Engineer: The target is PtsN, the PTS IIA-like nitrogen-regulatory protein from Sediminispirochaeta.

Target sequence: MVTLCRLIGKNGICQLSKTNKSQAILELISHARQFANKPWADDFYCEVMRKELLQSTGLGKGIAVAHGTCQGIDQVYVALGISQEGIEYDAIDSQPVHLLFLVANPPETQLEYLSALSTLVRLLRNDSFREKIMHCVTAEQVYLLFKQRGCTIPIRT

Starting minibinder: DLEEVRRLVEEFVEIFDRPPEEADEAIDEYFDEFEEAIERLARRRPDYPPLLIRLYQFQIAAYLYFLIRDHPEAAEPLKRILRELAREILREL

Backbone model:
């Protein structure tokens, strides 16, 4: 069992400046500590963008949760990018994305991925919680918001 | 266990058919109960990956439906997915 806040970590929370979908995803990969300079980062980006071409992961209400599974990824990683300006994401409700989550997972961890996604969407369906995130100034403040919720994910290893 | 999961899936269908205001009042407590039931099942029956996958998919689709249902064109596919998942889960129980 791992808490969601530990899975994201302070160093996995970044402010984003790019407003183009592919550029924003790449910006987040490049700045989130758990993703940056990983040997699988390029493969992960390609897999995410392949899926985005098939169907946008913009869930509505300013949220996107993009996901990739690649060989070489050794555990579940989560990053959060926060965009004050908004990302042109082709979301289901045609609104810009302000909270971009990336989930990277090893092959054969579908349950862990689905559990993480379920936990994220449960928290993010709350309007007040999303607004609190948008008003945070630092990654530490965002991290504490997730820590206060205390949500756990059944991740093995 | 499985009987609790059956009851909760059946209860969702009942809540789903309610008028929007009544459904909104009921759904938060329902989600808390359902999440707890999935966690108990996952701990007690780790050998049931196909059922757990369907339950998580159902839960995600339910959260998304209530997130976006003020956009009916976007919400209608989720509604169909939820009905199909409920039937599949109940058939396995």
């Amino acid at each position: 069992m791992v808490t969601l806040c530990r899975l994201i970590g302070k160093n996995g929370i970044c402010q984003l400046s790019k407003t183009n979908k592919s550029q924003a995803i790449l910006e987040l990969i490049s700045h989130a500590r758990q993703f940056a300079n990983k040997p699988w980062a390029d493969d992960f980006y390609c897999e995410v963008m392949r899926k985005e071409l098939l169907q946008s992961t913009g869930l509505g209400k300013g949220i996107a949760v993009a996901h990739g599974t690649c060989q070489g990824i050794d555990q579940v990683y989560v990053a959060l990018g926060i965009s004050q300006e908004g990302i042109e994401y082709d979301a289901i409700d045609s609104q810009p994305v302000h909270l971009l989550f990336l989930v990277a997972n090893p092959p054969e961890t579908q349950l862990e991925y689905l559990s993480a996604l379920s936990t994220l969407v449960r928290l993010l369906r709350n309007d007040s919680f999303r607004e609190k995130i948008m008003h945070c100034v630092t990654a530490e403040q965002v991290y504490l918001l997730f820590k206060q919720r205390g949500c756990t994910i059944p991740i093995r290893t | 266990d499985l009987e609790e999961v059956r009851r909760l899936v059946e209860e969702f269908v009942e809540i789903f058919d309610r008028p929007p205001e009544e459904a909104d009042e009921a759904i938060d407590e329902y989600f808390d109960e359902f999440e707890e039931a999935i966690e108990r099942l996952a701990r007690r029956r780790p050998d049931y990956p196909p059922l757990l996958i369907r339950l998580y998919q159902f839960q995600i689709a339910a959260y998304l439906y209530f997130l976006i249902r003020d956009h009916p064109e976007a919400a209608e596919p989720l509604k169909r997915i939820l009905r199909e998942l409920a039937r599949e889960i109940l058939r396995e129980l």

Analyst: Every structure and binding outcome here is a computer prediction, not a measurement.

Engineer: I'm thinking about Ile68→Val for the binder. Worth it?

Analyst: Probably not; binding is predicted to fall. Valine still rests against the target's Ile92, but the salt bridge from binder Asp70 to target Lys61 disappears. The shorter side chain may seat the end of the binder's third helix differently, disturbing the loop that follows.

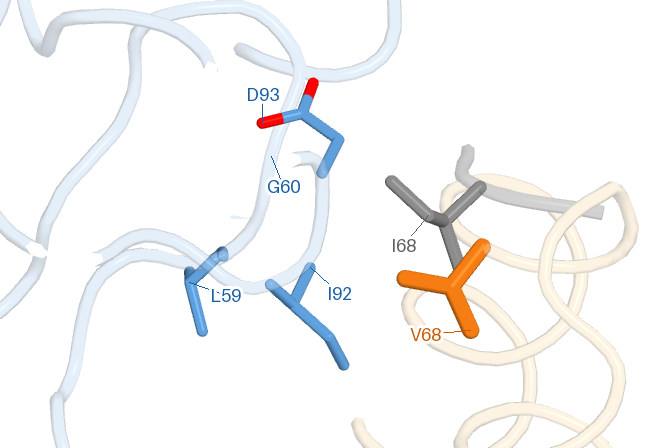
Ile68→Val near target Leu59, Gly60, Ile92 and Asp93, with the old side chain gray, the new one orange and target residues blue. In every panel, a dashed line is a polar contact in that particular model; the text counts only contacts that most of the models share.

Engineer: True or false: Asp28→Glu would cost the binder some of its binding.

Analyst: False; it is predicted to gain. Either acid at this spot on the second helix forms a salt bridge with the target's Arg125. Glutamate's extra methylene may let the charges meet more comfortably. This candidate becomes the incumbent.

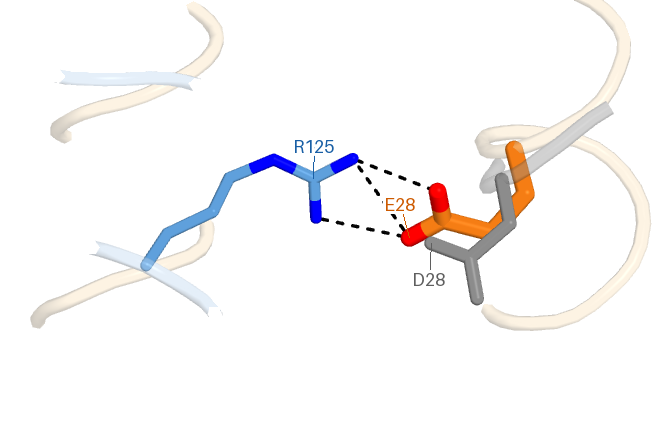
Asp28→Glu beside target Arg125.

Engineer: Say what Leu64→Ile does to the interaction.

Analyst: Nothing notable; it is expected to hold. Leucine, on the third helix, packs against the target's Leu59 and Val121, whereas isoleucine only grazes them. That looser fit is apparently tolerable with an equally hydrophobic residue. The incumbent keeps leucine.

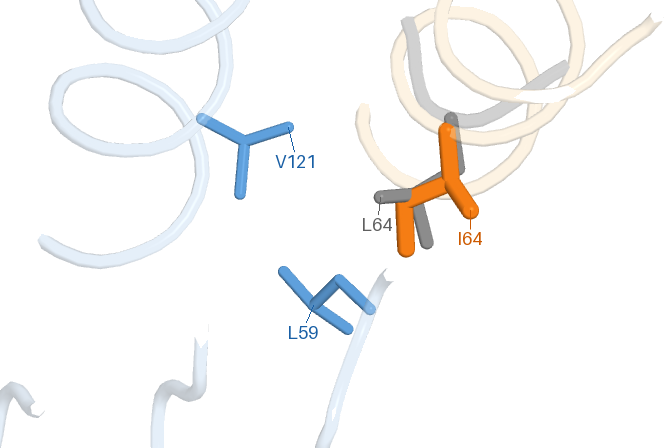
Leu64→Ile with target Leu59 and Val121.

Engineer: Is Asp70→Leu worth making?

Analyst: Probably not; a large drop in binding is predicted. The aspartate, in the loop after the third helix, pairs with the target's Lys61. Leucine has no charge to offer and finds no lasting contact, which suggests that this salt bridge matters.

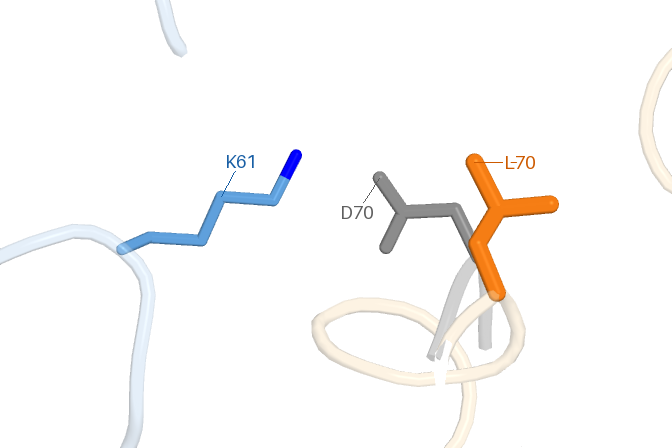
Asp70→Leu near target Lys61.

Engineer: True or false: Leu67→Gln would weaken binding.

Analyst: True, and the predicted loss is large. Leucine, late in the third helix, lies against the target's Lys61 and Arg125. Glutamine still touches Lys61 and hydrogen-bonds to the backbone of target Leu59 and Gly60, but leaves Arg125. Binder Asp70 also loses its salt bridge, and binder Ile53 its contact with target Leu114. The new hydrogen bonds seem a poor trade for nonpolar packing.

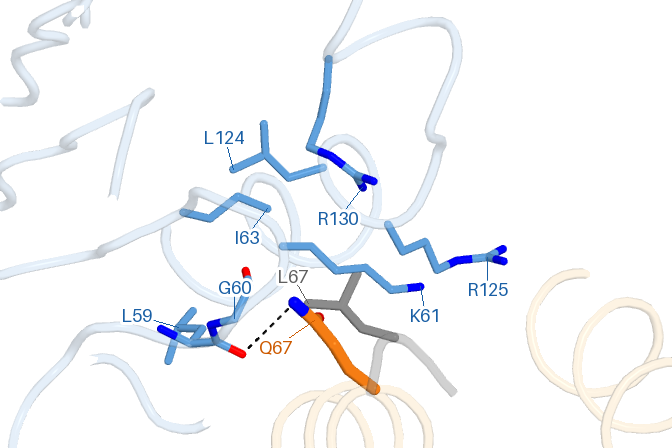
Leu67→Gln among target Leu59, Gly60, Lys61, Ile63, Leu124, Arg125 and Arg130.

Engineer: What does Tyr56→His do to the interaction?

Analyst: It loosens it in the prediction. The tyrosine, on the third helix, covers the target's Leu111, Leu114 and Ser115. Histidine keeps Leu114 and Ser115, adding a hydrogen bond to the serine, but no longer reaches Leu111. Its more polar ring may be a poor match for this leucine-rich surface.

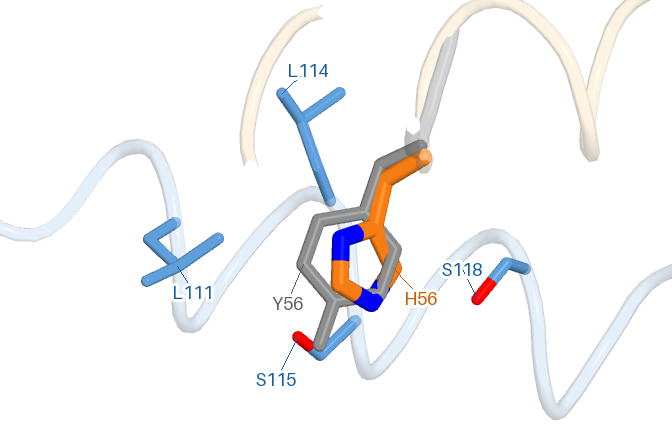
Tyr56→His against target Leu111, Leu114, Ser115 and Ser118.

Engineer: I'm considering Ile60→Ala. Worth it?

Analyst: Probably not; predicted binding falls steeply. Isoleucine sits midway along the third helix against the target's Leu114, Leu117 and Ser118. Alanine retains only Ser118, with a backbone hydrogen bond, and the binder shifts. Binder Leu67 gains target Leu59, but binder Ile53 leaves target Gln110 and Leu114, and binder Leu64 leaves target Val121. Isoleucine's bulk appears to keep the whole helix seated.

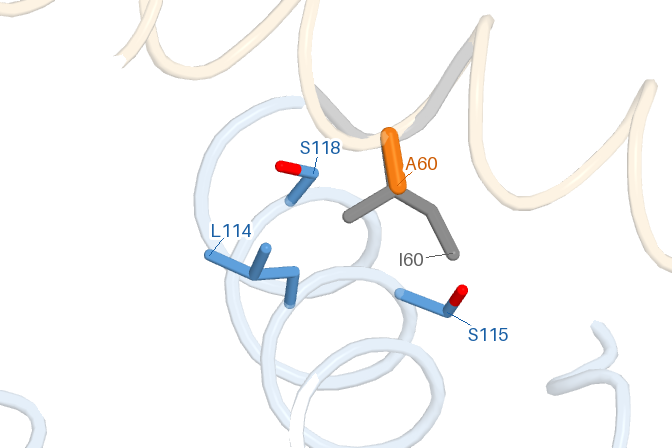
Ile60→Ala with target Leu114, Ser115 and Ser118, the old binder laid onto the new pose.

Engineer: True or false: Leu67→Met would cost some binding.

Analyst: False; a gain is predicted. Methionine keeps leucine's contacts with the target's Lys61 and Arg125 and also reaches target Ile63. A longer, flexible side chain that remains nonpolar probably fills this space better. The new incumbent carries Glu28 and Met67.

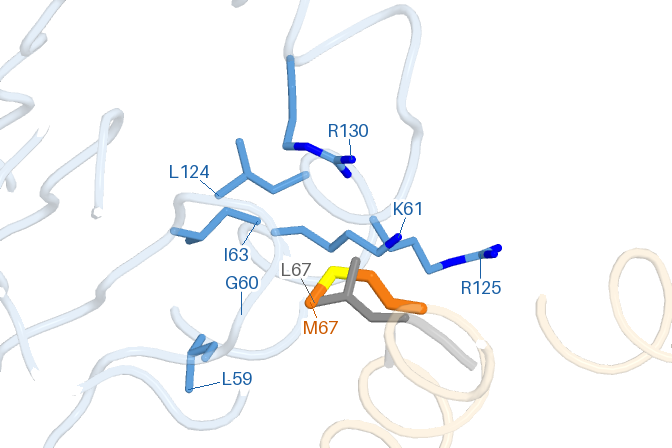
Leu67→Met among target Leu59, Gly60, Lys61, Ile63, Leu124, Arg125 and Arg130.

Engineer: Say what Tyr63→Asn does to the interaction.

Analyst: It is expected to loosen it. This third-helix tyrosine spans the target's Val121, Arg122 and Arg125. Asparagine touches both arginines and hydrogen-bonds to Arg125, but gives up Val121, while binder Ile68 loses contact with target Gly60. A small amide probably cannot replace the ring's broad surface.

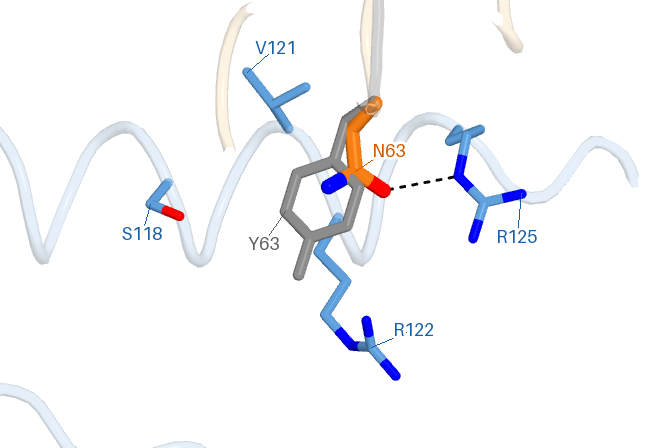
Tyr63→Asn with target Ser118, Val121, Arg122 and Arg125.

Engineer: Would Asp24→Glu be worthwhile?

Analyst: Not for binding; no change is expected. This position is on the second helix, like binder Glu28, but neither acid makes a stable contact with the target from here. The incumbent stands.

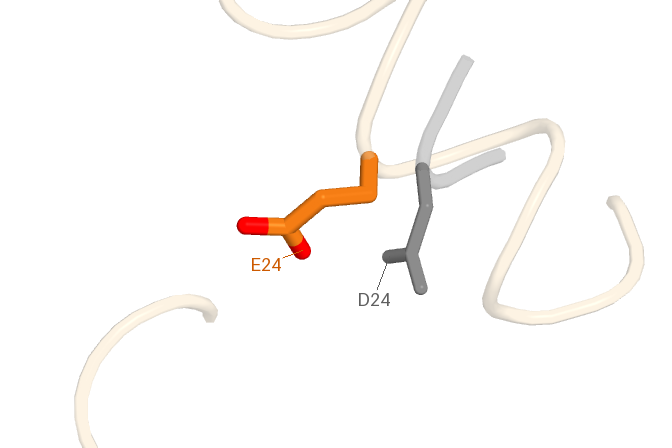
Asp24→Glu, with no target residue close enough to draw.

Engineer: True or false: Tyr56→Ile would give up some binding.

Analyst: False; predicted binding is retained. Isoleucine keeps the target's Leu114 while losing Leu111 and Ser115. So losing Leu111 is unlikely by itself to explain histidine's result, and a hydrophobic surface against Leu114 may matter more. With no gain, tyrosine stays.

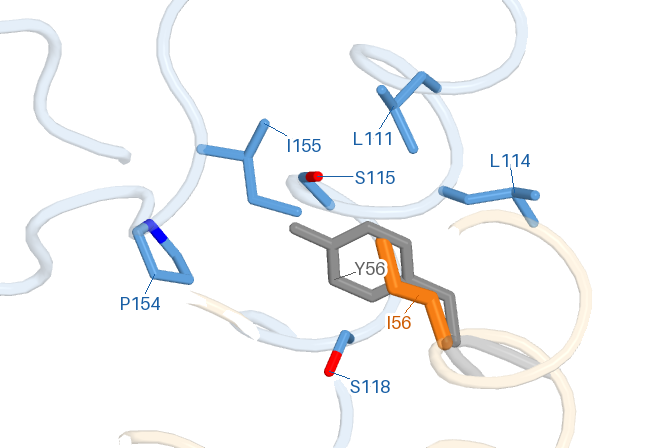
Tyr56→Ile near target Leu111, Leu114, Ser115, Ser118, Pro154 and Ile155.

Engineer: How does Ile60→Asp affect the interaction?

Analyst: It is predicted to loosen it greatly. In the incumbent, isoleucine presses on the target's Leu117 and Ser118. With aspartate, no reliable bound arrangement emerges, so its contacts are unknown. Burying a charge beside leucines is probably costly, and alanine's result likewise points to a need for nonpolar bulk.

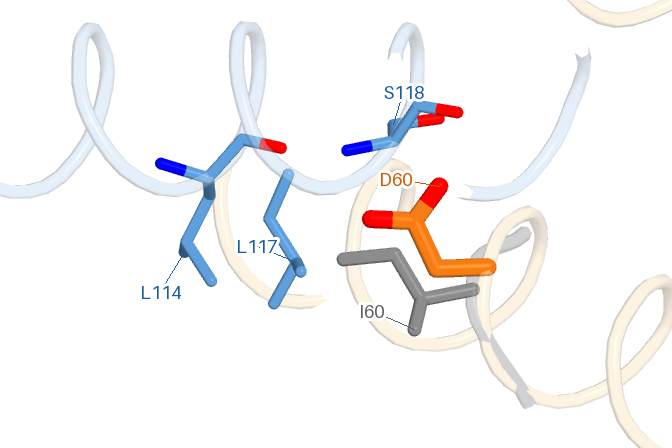
Ile60→Asp with target Leu114, Leu117 and Ser118, the variant laid onto the earlier design's pose.

Engineer: I'm thinking about Tyr63→Glu. Worth it?

Analyst: Probably not; weaker binding is predicted. Glutamate touches the target's Val121, Arg122 and Arg125, as tyrosine does, and adds a salt bridge to Arg125, so the contacts alone don't explain the decline. Perhaps an aromatic face covers the valine and lies along the arginines better than a narrow, charged chain.

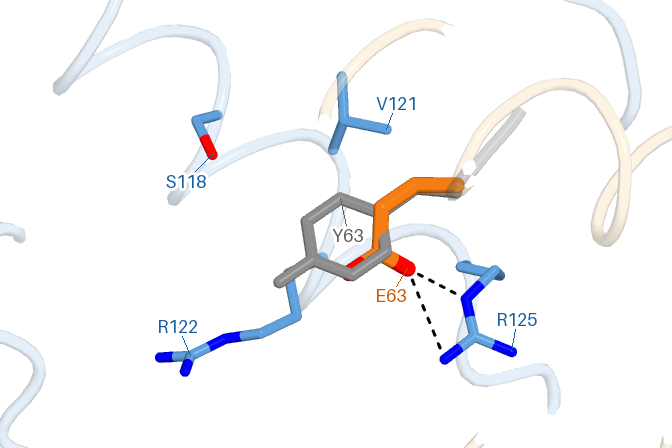
Tyr63→Glu with target Ser118, Val121, Arg122 and Arg125.

Engineer: True or false: Phe31→Gln would cost the binder some binding.

Analyst: True; the prediction is a heavy loss. Phenylalanine, on the second helix, packs against the target's Arg125. Glutamine hydrogen-bonds to that arginine instead and leans on target Arg122. Aromatic rings pair well with arginine's flat, charged end, and the hydrogen bond seems a poor substitute.

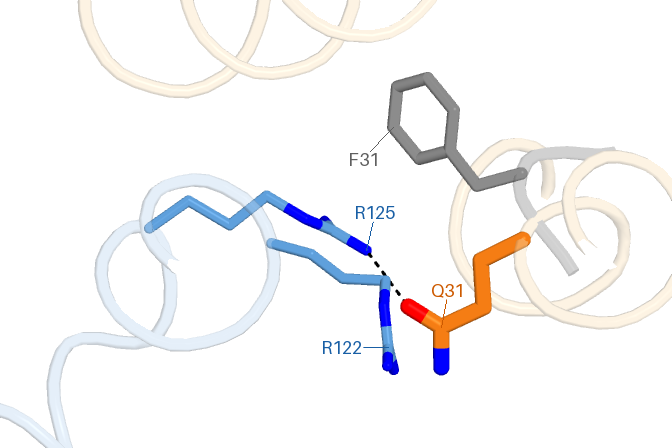
Phe31→Gln beside target Arg122 and Arg125.

Engineer: Say what Tyr63→Lys does to the interaction.

Analyst: It loosens it sharply in the prediction. Lysine keeps the target's Val121 and Arg122 and hydrogen-bonds to the side chain and backbone of target Ser118, but loses Arg125. Like asparagine and glutamate it lacks the ring, and placing a positive charge near the arginines could explain why it fares worse than either.

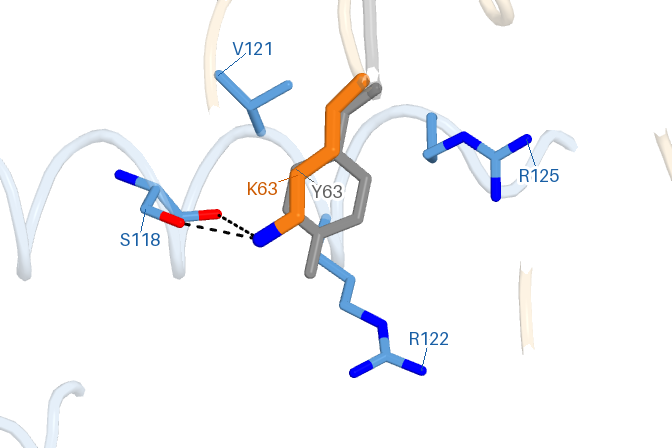
Tyr63→Lys with target Ser118, Val121, Arg122 and Arg125.

Engineer: Is His71→Lys worth making?

Analyst: Not for binding; the prediction barely moves. Histidine, in the loop after the third helix, touches the target's Asp93. Lysine keeps that contact and forms a salt bridge, but surrounding water may blunt its value. The incumbent keeps histidine.

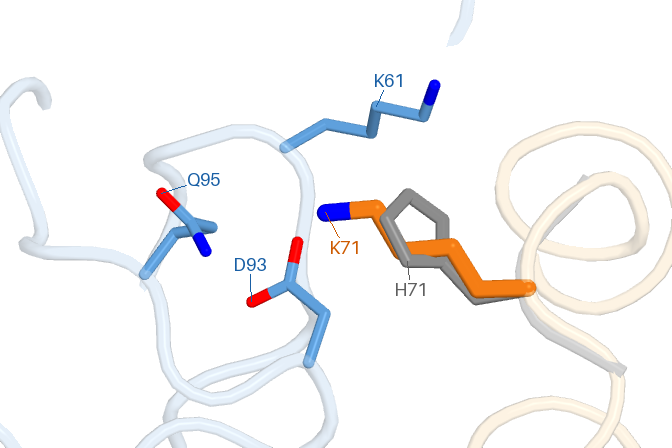
His71→Lys near target Lys61, Asp93 and Gln95.

Engineer: True or false: Ala42→Asp would reduce binding.

Analyst: False; binding is expected to stay about level. Alanine, late in the second helix, has no persistent target contact. Aspartate forms a salt bridge with Arg156, near the target's C-terminus, where exposure and mobility may limit the benefit. The mutation is not carried forward.

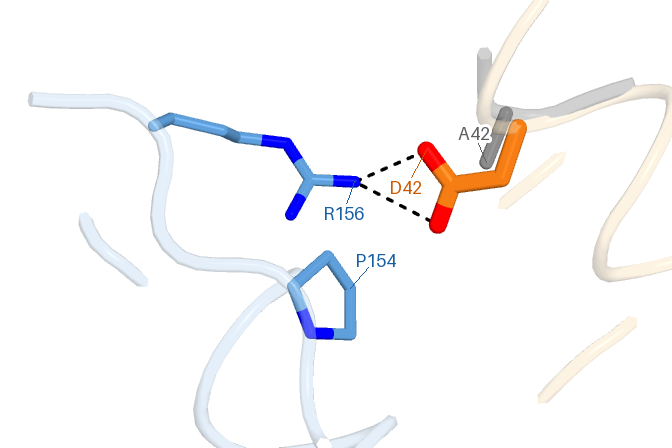
Ala42→Asp near target Pro154 and Arg156.

Engineer: Which candidate comes out best overall?

Analyst: The incumbent with Asp28→Glu + Leu67→Met. Its interface is modelled with confidence, and its predicted binding is far better than the starting design's.

Final sequence: DLEEVRRLVEEFVEIFDRPPEEADEAIEEYFDEFEEAIERLARRRPDYPPLLIRLYQFQIAAYLYFMIRDHPEAAEPLKRILRELAREILREL

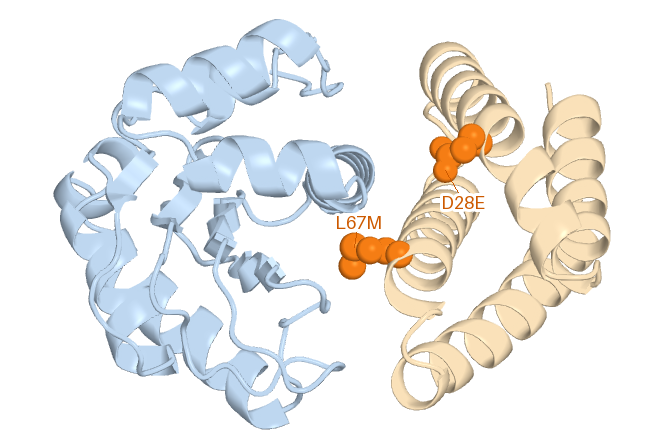
The whole final complex, with the target pale blue, the binder pale orange and the side chains that differ from the start as orange spheres.

Engineer: What does this target want from a binder?

Analyst: The predictions favor a hydrophobic face along the binder's third helix. Position 60 needs nonpolar bulk, such as isoleucine, against target Leu117 and Ser118. Position 67 does best with methionine reaching target Ile63, and position 68 prefers isoleucine to valine. There is more latitude at 56, which takes tyrosine or isoleucine against target Leu114, and at 64, which takes leucine or isoleucine.

Around target Arg125, they favor the binder's aromatic Phe31 and Tyr63, with Glu28 supplying the opposite charge. Binder Asp70 should keep its pairing with target Lys61.

They argue against shrinking or charging position 60, putting a positive charge at 63, and trading packing at 31, 56, 63 or 67 for polar contacts. Extra salt bridges at the edge, from binder positions 42 or 71, bring no predicted gain.